# Side-chain swaps in a minibinder against an Aphanomyces astaci BTB domain-containing protein

The target was a BTB domain-containing protein from Aphanomyces astaci.

Target sequence: MTNSLECANHVATAIRTAFDQLNADLHGLEPKVAAAIDTAFSHIHAEADALEKKMIAWAEFEARIQQNVDRHPNLVTLNVGGTTFQTSKDTLLRGEGTYFHALLGSGRWKPDGDAYFLDLDPLLFRRVLIFLRTGKLMSLGQSRATSFRRYWSI

Starting minibinder sequence: GKEEREREQIKVLEEYERRLDELIKDVESMEELAEIVEEQQKYGNKKISELPFESPEEKVLFKVFVLGISIRELAKGFNRAIEKALRR

Computed backbone of the complex, before any changes:
Amino acid sequence: MTNSLECANHVATAIRTAFDQLNADLHGLEPKVAAAIDTAFSHIHAEADALEKKMIAWAEFEARIQQNVDRHPNLVTLNVGGTTFQTSKDTLLRGEGTYFHALLGSGRWKPDGDAYFLDLDPLLFRRVLIFLRTGKLMSLGQSRATSFRRYWSI
Amino acid sequence: GKEEREREQIKVLEEYERRLDELIKDVESMEELAEIVEEQQKYGNKKISELPFESPEEKVLFKVFVLGISIRELAKGFNRAIEKALRR
């Protein structure tokens, strides 16, 4: 339920609130004393700004990935080495971080006609598809994405 | 004295850092990082309220150190959360 942008905003808000409170405390001190502390405060503030930007940029990237995934049809037709397969988008996306999540989220995998082309051995792909449908390895704490990345990187 | 007070402050900073480092050790997501921030802020606020400070300036400087530790540790936690997401 909780999305990454909501969590990134929560962390950013907590950080900003802490800085606002500390900045108020700092400005309540004698000016000469405040100036002596200000260099350390400014360095940390710059580091916090950089972290906030990274967190928001990541959350926006994840949202873009999800938007790209959502643009694909729920019923996916695949041409795998000349053989046609049909499966659901949910089946292809089982196990976060899988090859297909990256592919569907890239925005660059587009159908040729009504089908998406994969230049792979269809017999081997059928075994991959059965694995995705069963979901067995996720219950063991091992990442299916790691296994699939190694397999597909060839 | 001054030396004893400063020693106690440093001890608290070291424990604050150790505790936060342990909390982010296995972080896997921004959701977990957000929970850690909430918990660690409560911990930090309590420790600051328990410490003796001779002046407002000493207290503000201590808070700057606490915040600095928090930012650097949270950056490490964020990097770990990203790495976990990319491996999935």
């Amino acid at each position: 339920m909780t999305n990454s942008l909501e969590c990134a905003n929560h962390v950013a808000t907590a950080i900003r609130t802490a800085f606002d409170q500390l900045n108020a405390d700092l400005h309540g001190l004698e000016p000469k004393v405040a100036a002596a502390i200000d260099t350390a405060f400014s360095h940390i503030h710059a580091e916090a700004d950089a972290l906030e930007k990274k967190m928001i940029a990541w959350a926006e990237f994840e949202a873009r990935i999800q938007q790209n995934v959502d643009r694909h049809p729920n019923l996916v037709t695949l041409n795998v080495g000349g053989t046609t397969f049909q499966t659901s988008k949910d089946t292809l996306l089982r196990g976060e971080g899988t090859y297909f999540h990256a592919l569907l989220g890239s925005g660059r995998w587009k159908p040729d006609g009504d089908a998406y082309f994969l230049d792979l051995d269809p017999l081997l792909f059928r075994r991959v598809l059965i694995f995705l449908r069963t979901g067995k390895l996720m219950s063991l704490g091992q990442s299916r994405a790691t296994s699939f990345r190694r397999y597909w990187s060839i | 004295g001054k030396e004893e007070r400063e020693r106690e402050q440093i001890k608290v900073l070291e424990e604050y850092e150790r505790r936060l480092d342990e909390l982010i050790k296995d972080v896997e997501s921004m959701e977990e990082l957000a929970e850690i921030v909430e918990e660690q802020q409560k911990y930090g606020n309590k420790k600051i309220s328990e410490l003796p400070f001779e002046s407002p300036e000493e207290k503000v400087l201590f808070k700057v150190f606490v915040l600095g530790i928090s930012i650097r540790e949270l950056a490490k936690g964020f990097n770990r959360a990203i790495e976990k997401a990319l491996r999935r």

All structures and changes in binding described here were computed from modelled interfaces, not measured.

## 1. Binder positions 72 and 88

After the swaps Arg72 to Lys and Arg88 to Val, predicted binding was much weaker. The binder's Arg72 had formed a salt bridge with the target's Glu47, while Arg88, in its terminal loop, had only grazed the target's Thr98. The variant could not be placed reliably. Lysine keeps the charge but has less reach and hydrogen-bonding capacity than arginine, which may have mattered, although the two swaps were not separated. The starting design remained the incumbent.

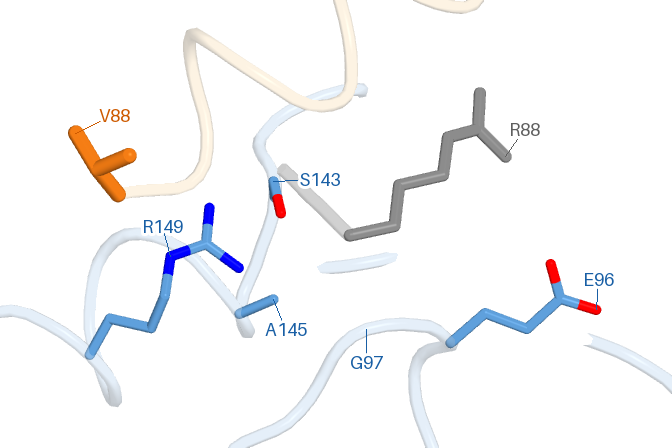
Arg88 to Val, overlaid on the earlier pose near the target's Glu96, Gly97 and Arg149, with the old side chain gray, the new one orange and target residues blue. Each close-up shows one of several predicted models, with close polar atoms joined by dashes; the text goes by what most predictions agree on, which may be fewer bonds.

## 2. Binder positions 31, 64 and 71

For Glu31 to Met, Val64 to Pro and Ile71 to Gln, the computed result was far poorer binding. Glu31 had rested against the target's Cys7, Val64 against its Leu22 and Ala40, and Ile71 among its Ile15, Phe19, Glu47 and Ala48. No trustworthy arrangement emerged. Proline could have disrupted the binder's third helix, and glutamine would have brought a polar amide into largely nonpolar surroundings.

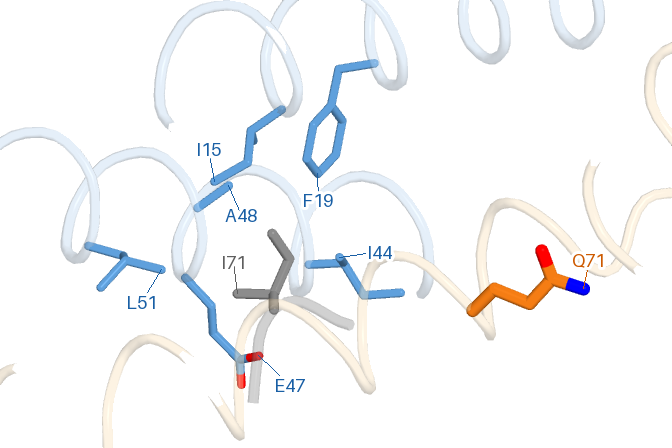
Ile71 to Gln, overlaid on the earlier pose among the target's Ile15, Phe19, Glu47 and Ala48.

## 3. Binder positions 71 and 78

Once Ile71 to Leu and Phe78 to Arg were introduced, the modelled interaction weakened sharply. The binder's Phe78 had lain against the target's Leu51, Lys54, Met55 and Trp58, and the variant's position was uncertain. Replacing an aromatic ring with a positive charge, beside a lysine and within a greasy patch, was a plausible cause. Leucine's different branching at position 71 could also have contributed.

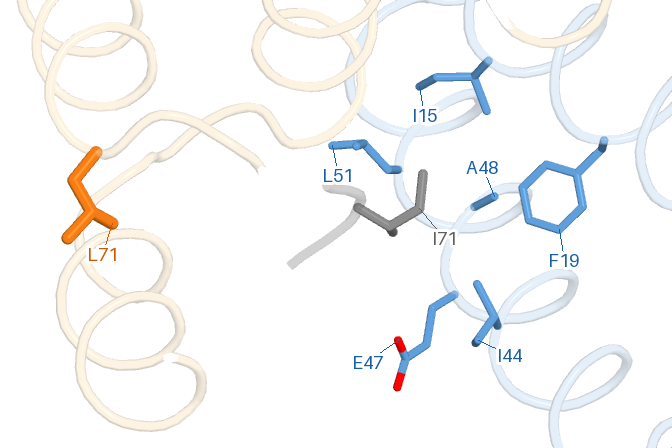
Ile71 to Leu, overlaid on the earlier pose beside the target's Ile15, Phe19, Ile44 and Ala48.

## 4. Binder positions 23, 57 and 82

The swaps were Leu23 to Lys, Glu57 to Ala and Ile82 to Val, and the binder's predicted hold became tighter. Position 23, in the first helix, made no lasting target contact with either residue. Ala57 kept the target's Leu29 as a neighbour but gave up its Val33, and Val82 still met its Trp58. The binder's Leu61 also gained a contact with the target's Ile37. Removing a carboxylate from a nonpolar site may have helped, but no swap could be credited alone. All three were carried forward in the new incumbent.

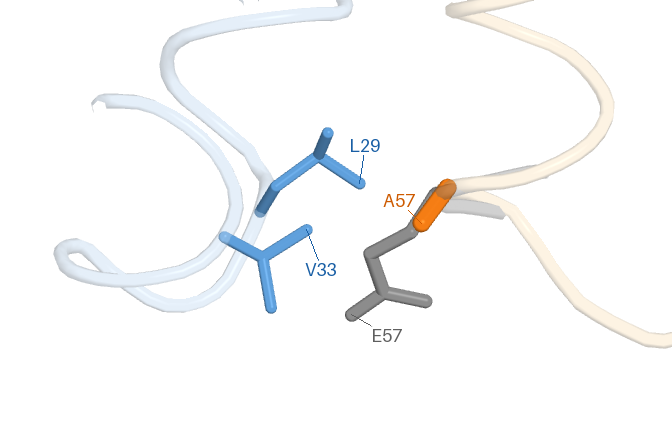
Glu57 to Ala beside the target's Leu29 and Val33.

## 5. Binder positions 78, 82 and 88

With Phe78 to Gln, Val82 to Tyr and Arg88 to His, the binder was expected to bind far less avidly. It adopted a different pose. Gln78 left the patch around the target's Trp58 and hydrogen-bonded to the backbone of its Gly28 and Glu30, while Tyr82 also bonded to Glu30. His88 lacked the backbone hydrogen bond that Arg88 had made with the target's Thr98 in the incumbent. The new polar contacts apparently could not replace the lost hydrophobic ones.

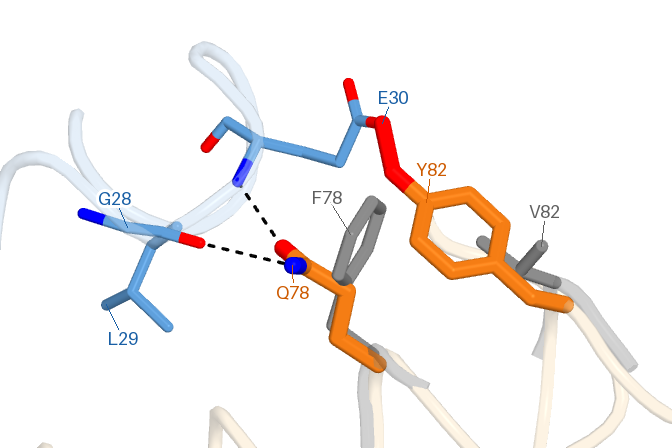
Phe78 to Gln and Val82 to Tyr near the target's Gly28, Leu29 and Glu30, with the old binder overlaid on the new pose.

## 6. Binder positions 30 and 74

The variant carrying Met30 to Phe and Leu74 to Ala engaged the target less strongly in the model than the incumbent did. Met30 had touched the target's Cys7, Ala8 and Met55, whereas Phe30 met Cys7 and Trp58. Ala74 only brushed the target's Ile15, which leucine had covered, and its Leu51. The binder's Ile71 gained the target's Ile44, but its Val37 lost the target's Val11. A rigid ring may have fitted less well than flexible methionine, and alanine probably left space unfilled.

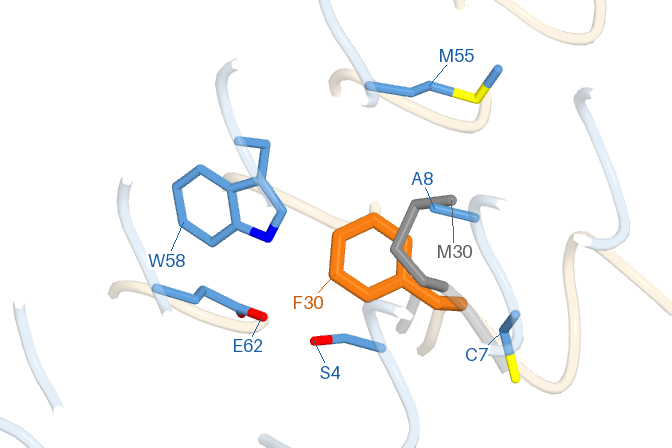
Met30 to Phe among the target's Cys7, Ala8, Met55 and Trp58.

## 7. Binder positions 30 and 57

Binding after Met30 to Pro and Ala57 to Glu was predicted to be weaker. Pro30 touched only the target's Trp58, abandoning methionine's partners. The binder's Glu31 gained a hydrogen bond to the target's Ser4 but approached the like charge of its Glu62. Glu57 recovered the target's Val33, while the binder's Leu61, Ile71 and Leu74 lost the target's Ile37, Phe19 and Ile15, respectively. The Leu61 contact had thus come and gone with Ala57, suggesting a link, though other swaps accompanied it both times.

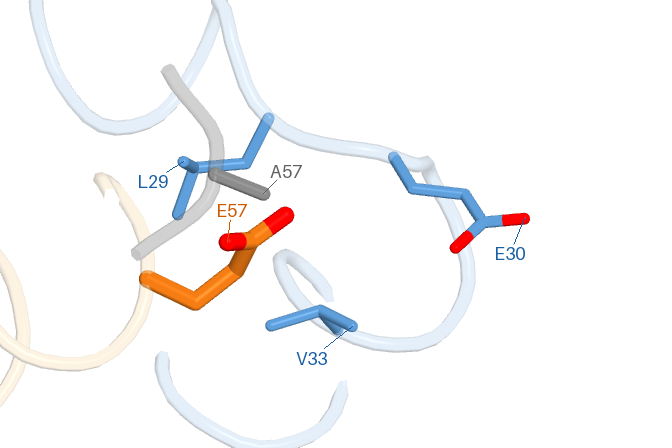
Ala57 to Glu near the target's Leu29, Glu30 and Val33.

## 8. Binder positions 31 and 61

Glu31 to Met and Leu61 to Ile together gave much poorer computed binding. In the incumbent, Glu31 had lain against the target's Met1 and Cys7, and Leu61 against its Ile37. The model could not settle on a placement for the variant. Isoleucine branches nearer the backbone and suits helices less well than leucine, but the earlier contacts did not explain so large a loss.

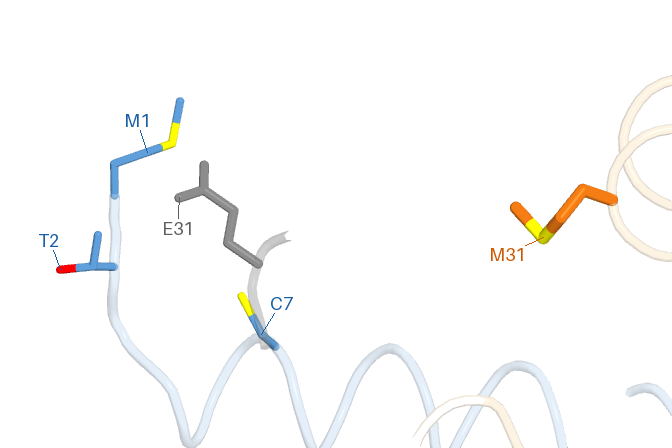
Glu31 to Met, overlaid on the earlier pose near the target's Met1, Thr2 and Cys7.

## 9. Binder positions 33, 61 and 86

When Leu33 to Ala, Leu61 to Tyr and Leu86 to Tyr were introduced, the predicted interaction weakened greatly. Leu33 had skimmed the target's Val11, Leu61 had met its Ile37, and Leu86 had leaned on its Trp58. No dependable complex was obtained. The bulky tyrosines may have crowded sites suited to leucine, and Ala33 may have weakened the binder's own packing.

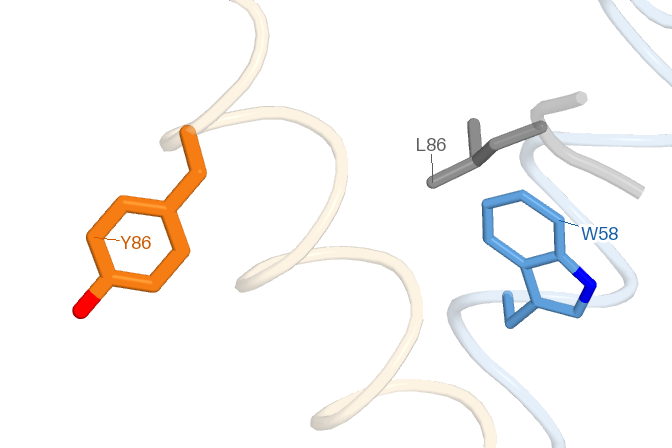
Leu86 to Tyr, overlaid on the earlier pose beside the target's Trp58.

## 10. Binder positions 38 and 41

The swaps were Glu38 to Asp and Gln41 to Leu, and the modelled hold on the target tightened. Glu38 had made only glancing contact with the target's His10, whereas the shorter Asp38 sat against it and formed a hydrogen bond. Leu41 exchanged glutamine's hydrogen bond to the backbone of the target's Ala14 for nonpolar contact with that residue. The binder's Ala34 also gained His10, and its Val37 gained Ala14, suggesting that the second helix had seated more closely. Both swaps entered the incumbent, their separate contributions unknown.

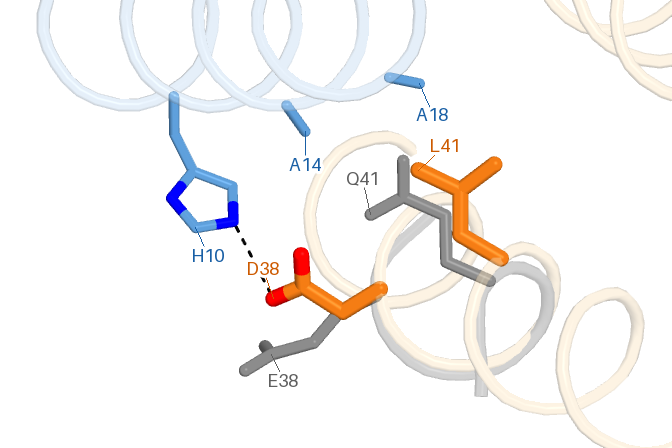
Glu38 to Asp and Gln41 to Leu beside the target's His10, Ala14 and Ala18.

## 11. Binder positions 31, 60 and 78

With Glu31 to Asp, Val60 to Glu and Phe78 to Tyr, the binder was predicted to bind much less avidly. Val60 had nestled among the target's Asp25, Leu26, Leu29 and Ile37, and the variant had no well-defined pose. Glutamate there would have put a charge among hydrophobic groups and beside another acid, a likely penalty. Tyr78 added a hydroxyl at the patch around the target's Met55, and Asp31 shortened the side chain facing its Cys7.

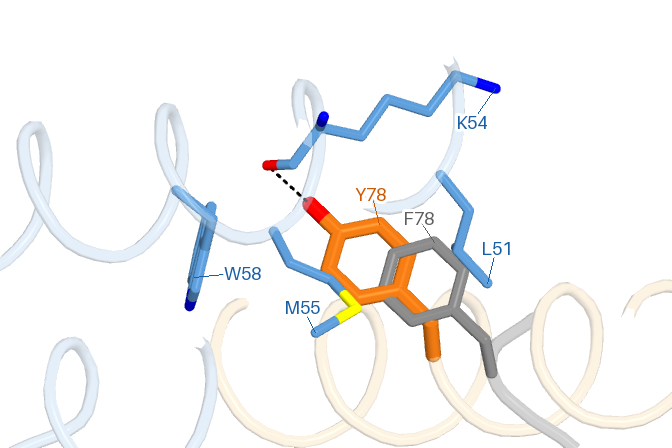
Phe78 to Tyr among the target's Leu51, Lys54, Met55 and Trp58.

## 12. Binder positions 33, 41 and 60

The variant with Leu33 to Asn, Leu41 to Phe and Val60 to Ala engaged the target far less strongly than the incumbent, according to the model. Its placement was again unresolved. Ala60 may have underfilled valine's site among the target's Leu26, Leu29 and Ile37. Phe41 may also have been too bulky against the target's Ala14, and Asn33 too polar near its Val11.

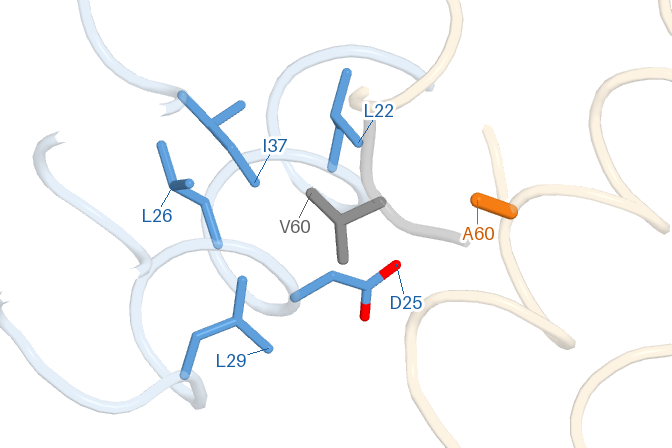
Val60 to Ala, overlaid on the earlier pose among the target's Asp25, Leu26, Leu29 and Ile37.

## 13. Binder positions 41, 61 and 67

After Leu41 to Ile, Leu61 to Arg and Leu67 to Phe, computed binding was weaker. Phe67 kept leucine's partners, the target's Ala18, Phe19 and Ile44, and added its Leu22 and Ala48. However, Ile41 and Arg61 now only grazed the target's Ala14 and Ile37, respectively. The binder's Ala34, Val37 and Ile71 also lost the target's His10, Ala14 and Phe19, in that order. The larger ring may have propped the helices apart, although the other swaps could equally have loosened the fit.

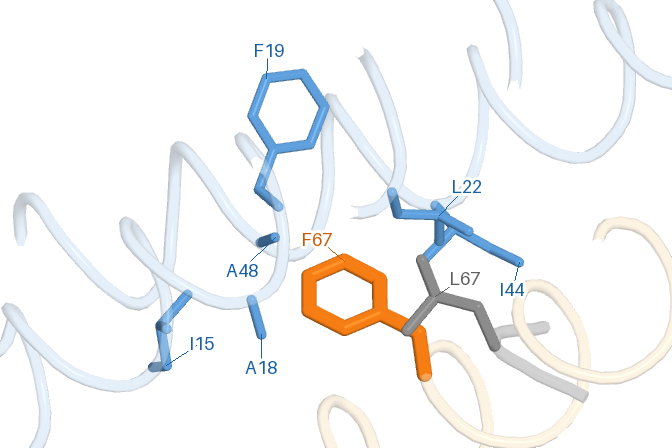
Leu67 to Phe among the target's Ala18, Phe19, Leu22, Ile44 and Ala48.

## 14. Binder positions 30, 78 and 85

For Met30 to Asp, Phe78 to Trp and Ala85 to Leu, the prediction was poorer binding. Asp30 kept the target's Cys7 and hydrogen-bonded to its Ser4, but lost Ala8 and Met55 and lay near the like-charged Glu62. Trp78 retained phenylalanine's partners, and Leu85 still met the target's Trp58. The binder's Ala34, Val37 and Ala75 lost the target's His10, Ala14 and Leu51, respectively. Charge repulsion and added bulk were both plausible causes.

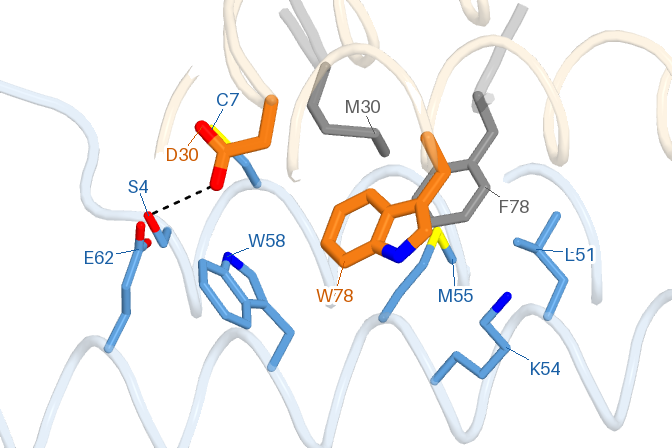
Phe78 to Trp and Met30 to Asp near the target's Ser4, Cys7, Met55, Trp58 and Glu62.

## 15. Binder positions 37, 57 and 82

Once Val37 to Lys, Ala57 to Phe and Val82 to Ile were introduced, the modelled interaction weakened severely. The pose shifted. Lys37 kept the target's Ala14 but lost its Val11, and Phe57 met its Val33 and Ile37 instead of Leu29. Ile82 remained against the target's Trp58. The binder's Ala34, Leu41 and Leu74 lost the target's His10, Ala14 and Ile15, respectively. Larger residues at the closely fitted positions 37 and 57 probably displaced the binder.

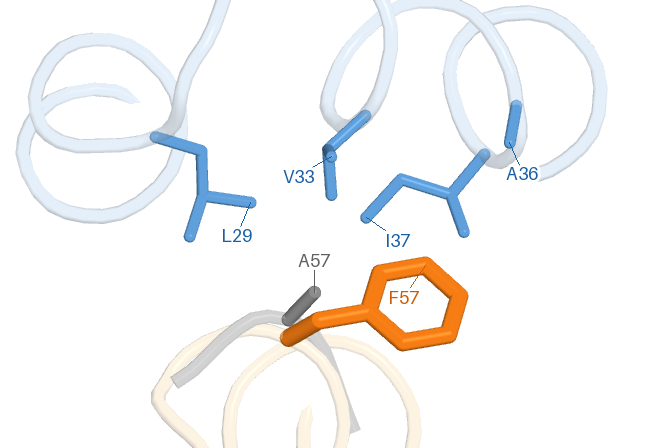
Ala57 to Phe near the target's Leu29, Val33, Ala36 and Ile37.

## The final design and what the predictions favored

The best design overall was the incumbent from trial 10, carrying Leu23 to Lys, Glu38 to Asp, Gln41 to Leu, Glu57 to Ala and Ile82 to Val. Its interface was modelled with confidence, and its predicted binding exceeded that of the starting design.

Final sequence: GKEEREREQIKVLEEYERRLDEKIKDVESMEELAEIVDEQLKYGNKKISELPFESPAEKVLFKVFVLGISIRELAKGFNRAVEKALRR

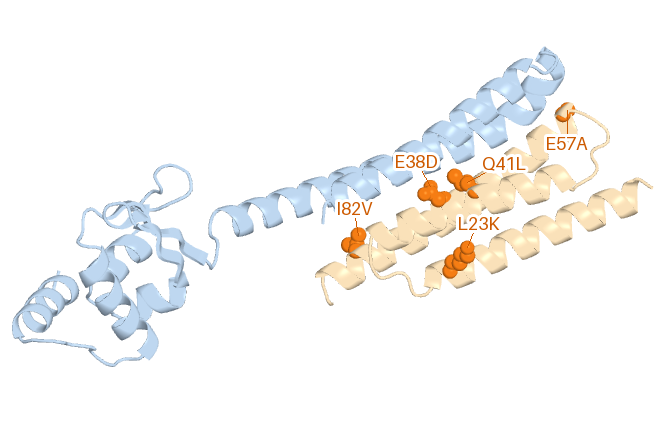
The final complex, with the target pale blue, the binder pale orange and side chains that differ from the start shown as orange spheres.

Because swaps always came in groups, preferences at single positions remained inferences. The predictions favored a closely fitted, mostly nonpolar face on the binder's third helix. Small Ala57 and aliphatic Val60 and Leu61 covered the target's Leu26, Leu29 and Ile37. Val64, Leu67, Ile71 and Leu74 followed its hydrophobic surface from Leu22 through Phe19 to Ile15. Aromatic Phe78 lay among the target's Leu51, Met55 and Trp58, with Val82, Ala85 and Leu86 also against that tryptophan. The binder's positively charged Lys63 and Arg72 paired with the target's Asp25 and Glu47.

On the binder's second helix, the predictions favored flexible Met30 against the target's Cys7, Ala8 and Met55, compact Val37 against its Val11 and Ala14, a short hydrogen-bonding Asp38 at its His10, and nonpolar Leu41 at its Ala14. They disfavored variants that put charged or polar groups into hydrophobic sites, acids near the target's Asp25 or Glu62, proline in the interface helices, or extra bulk where the fit was already close. Every variant that replaced the binder's Met30, Val60, Leu61, Ile71 or Phe78, even with a similar residue, was predicted to bind more weakly.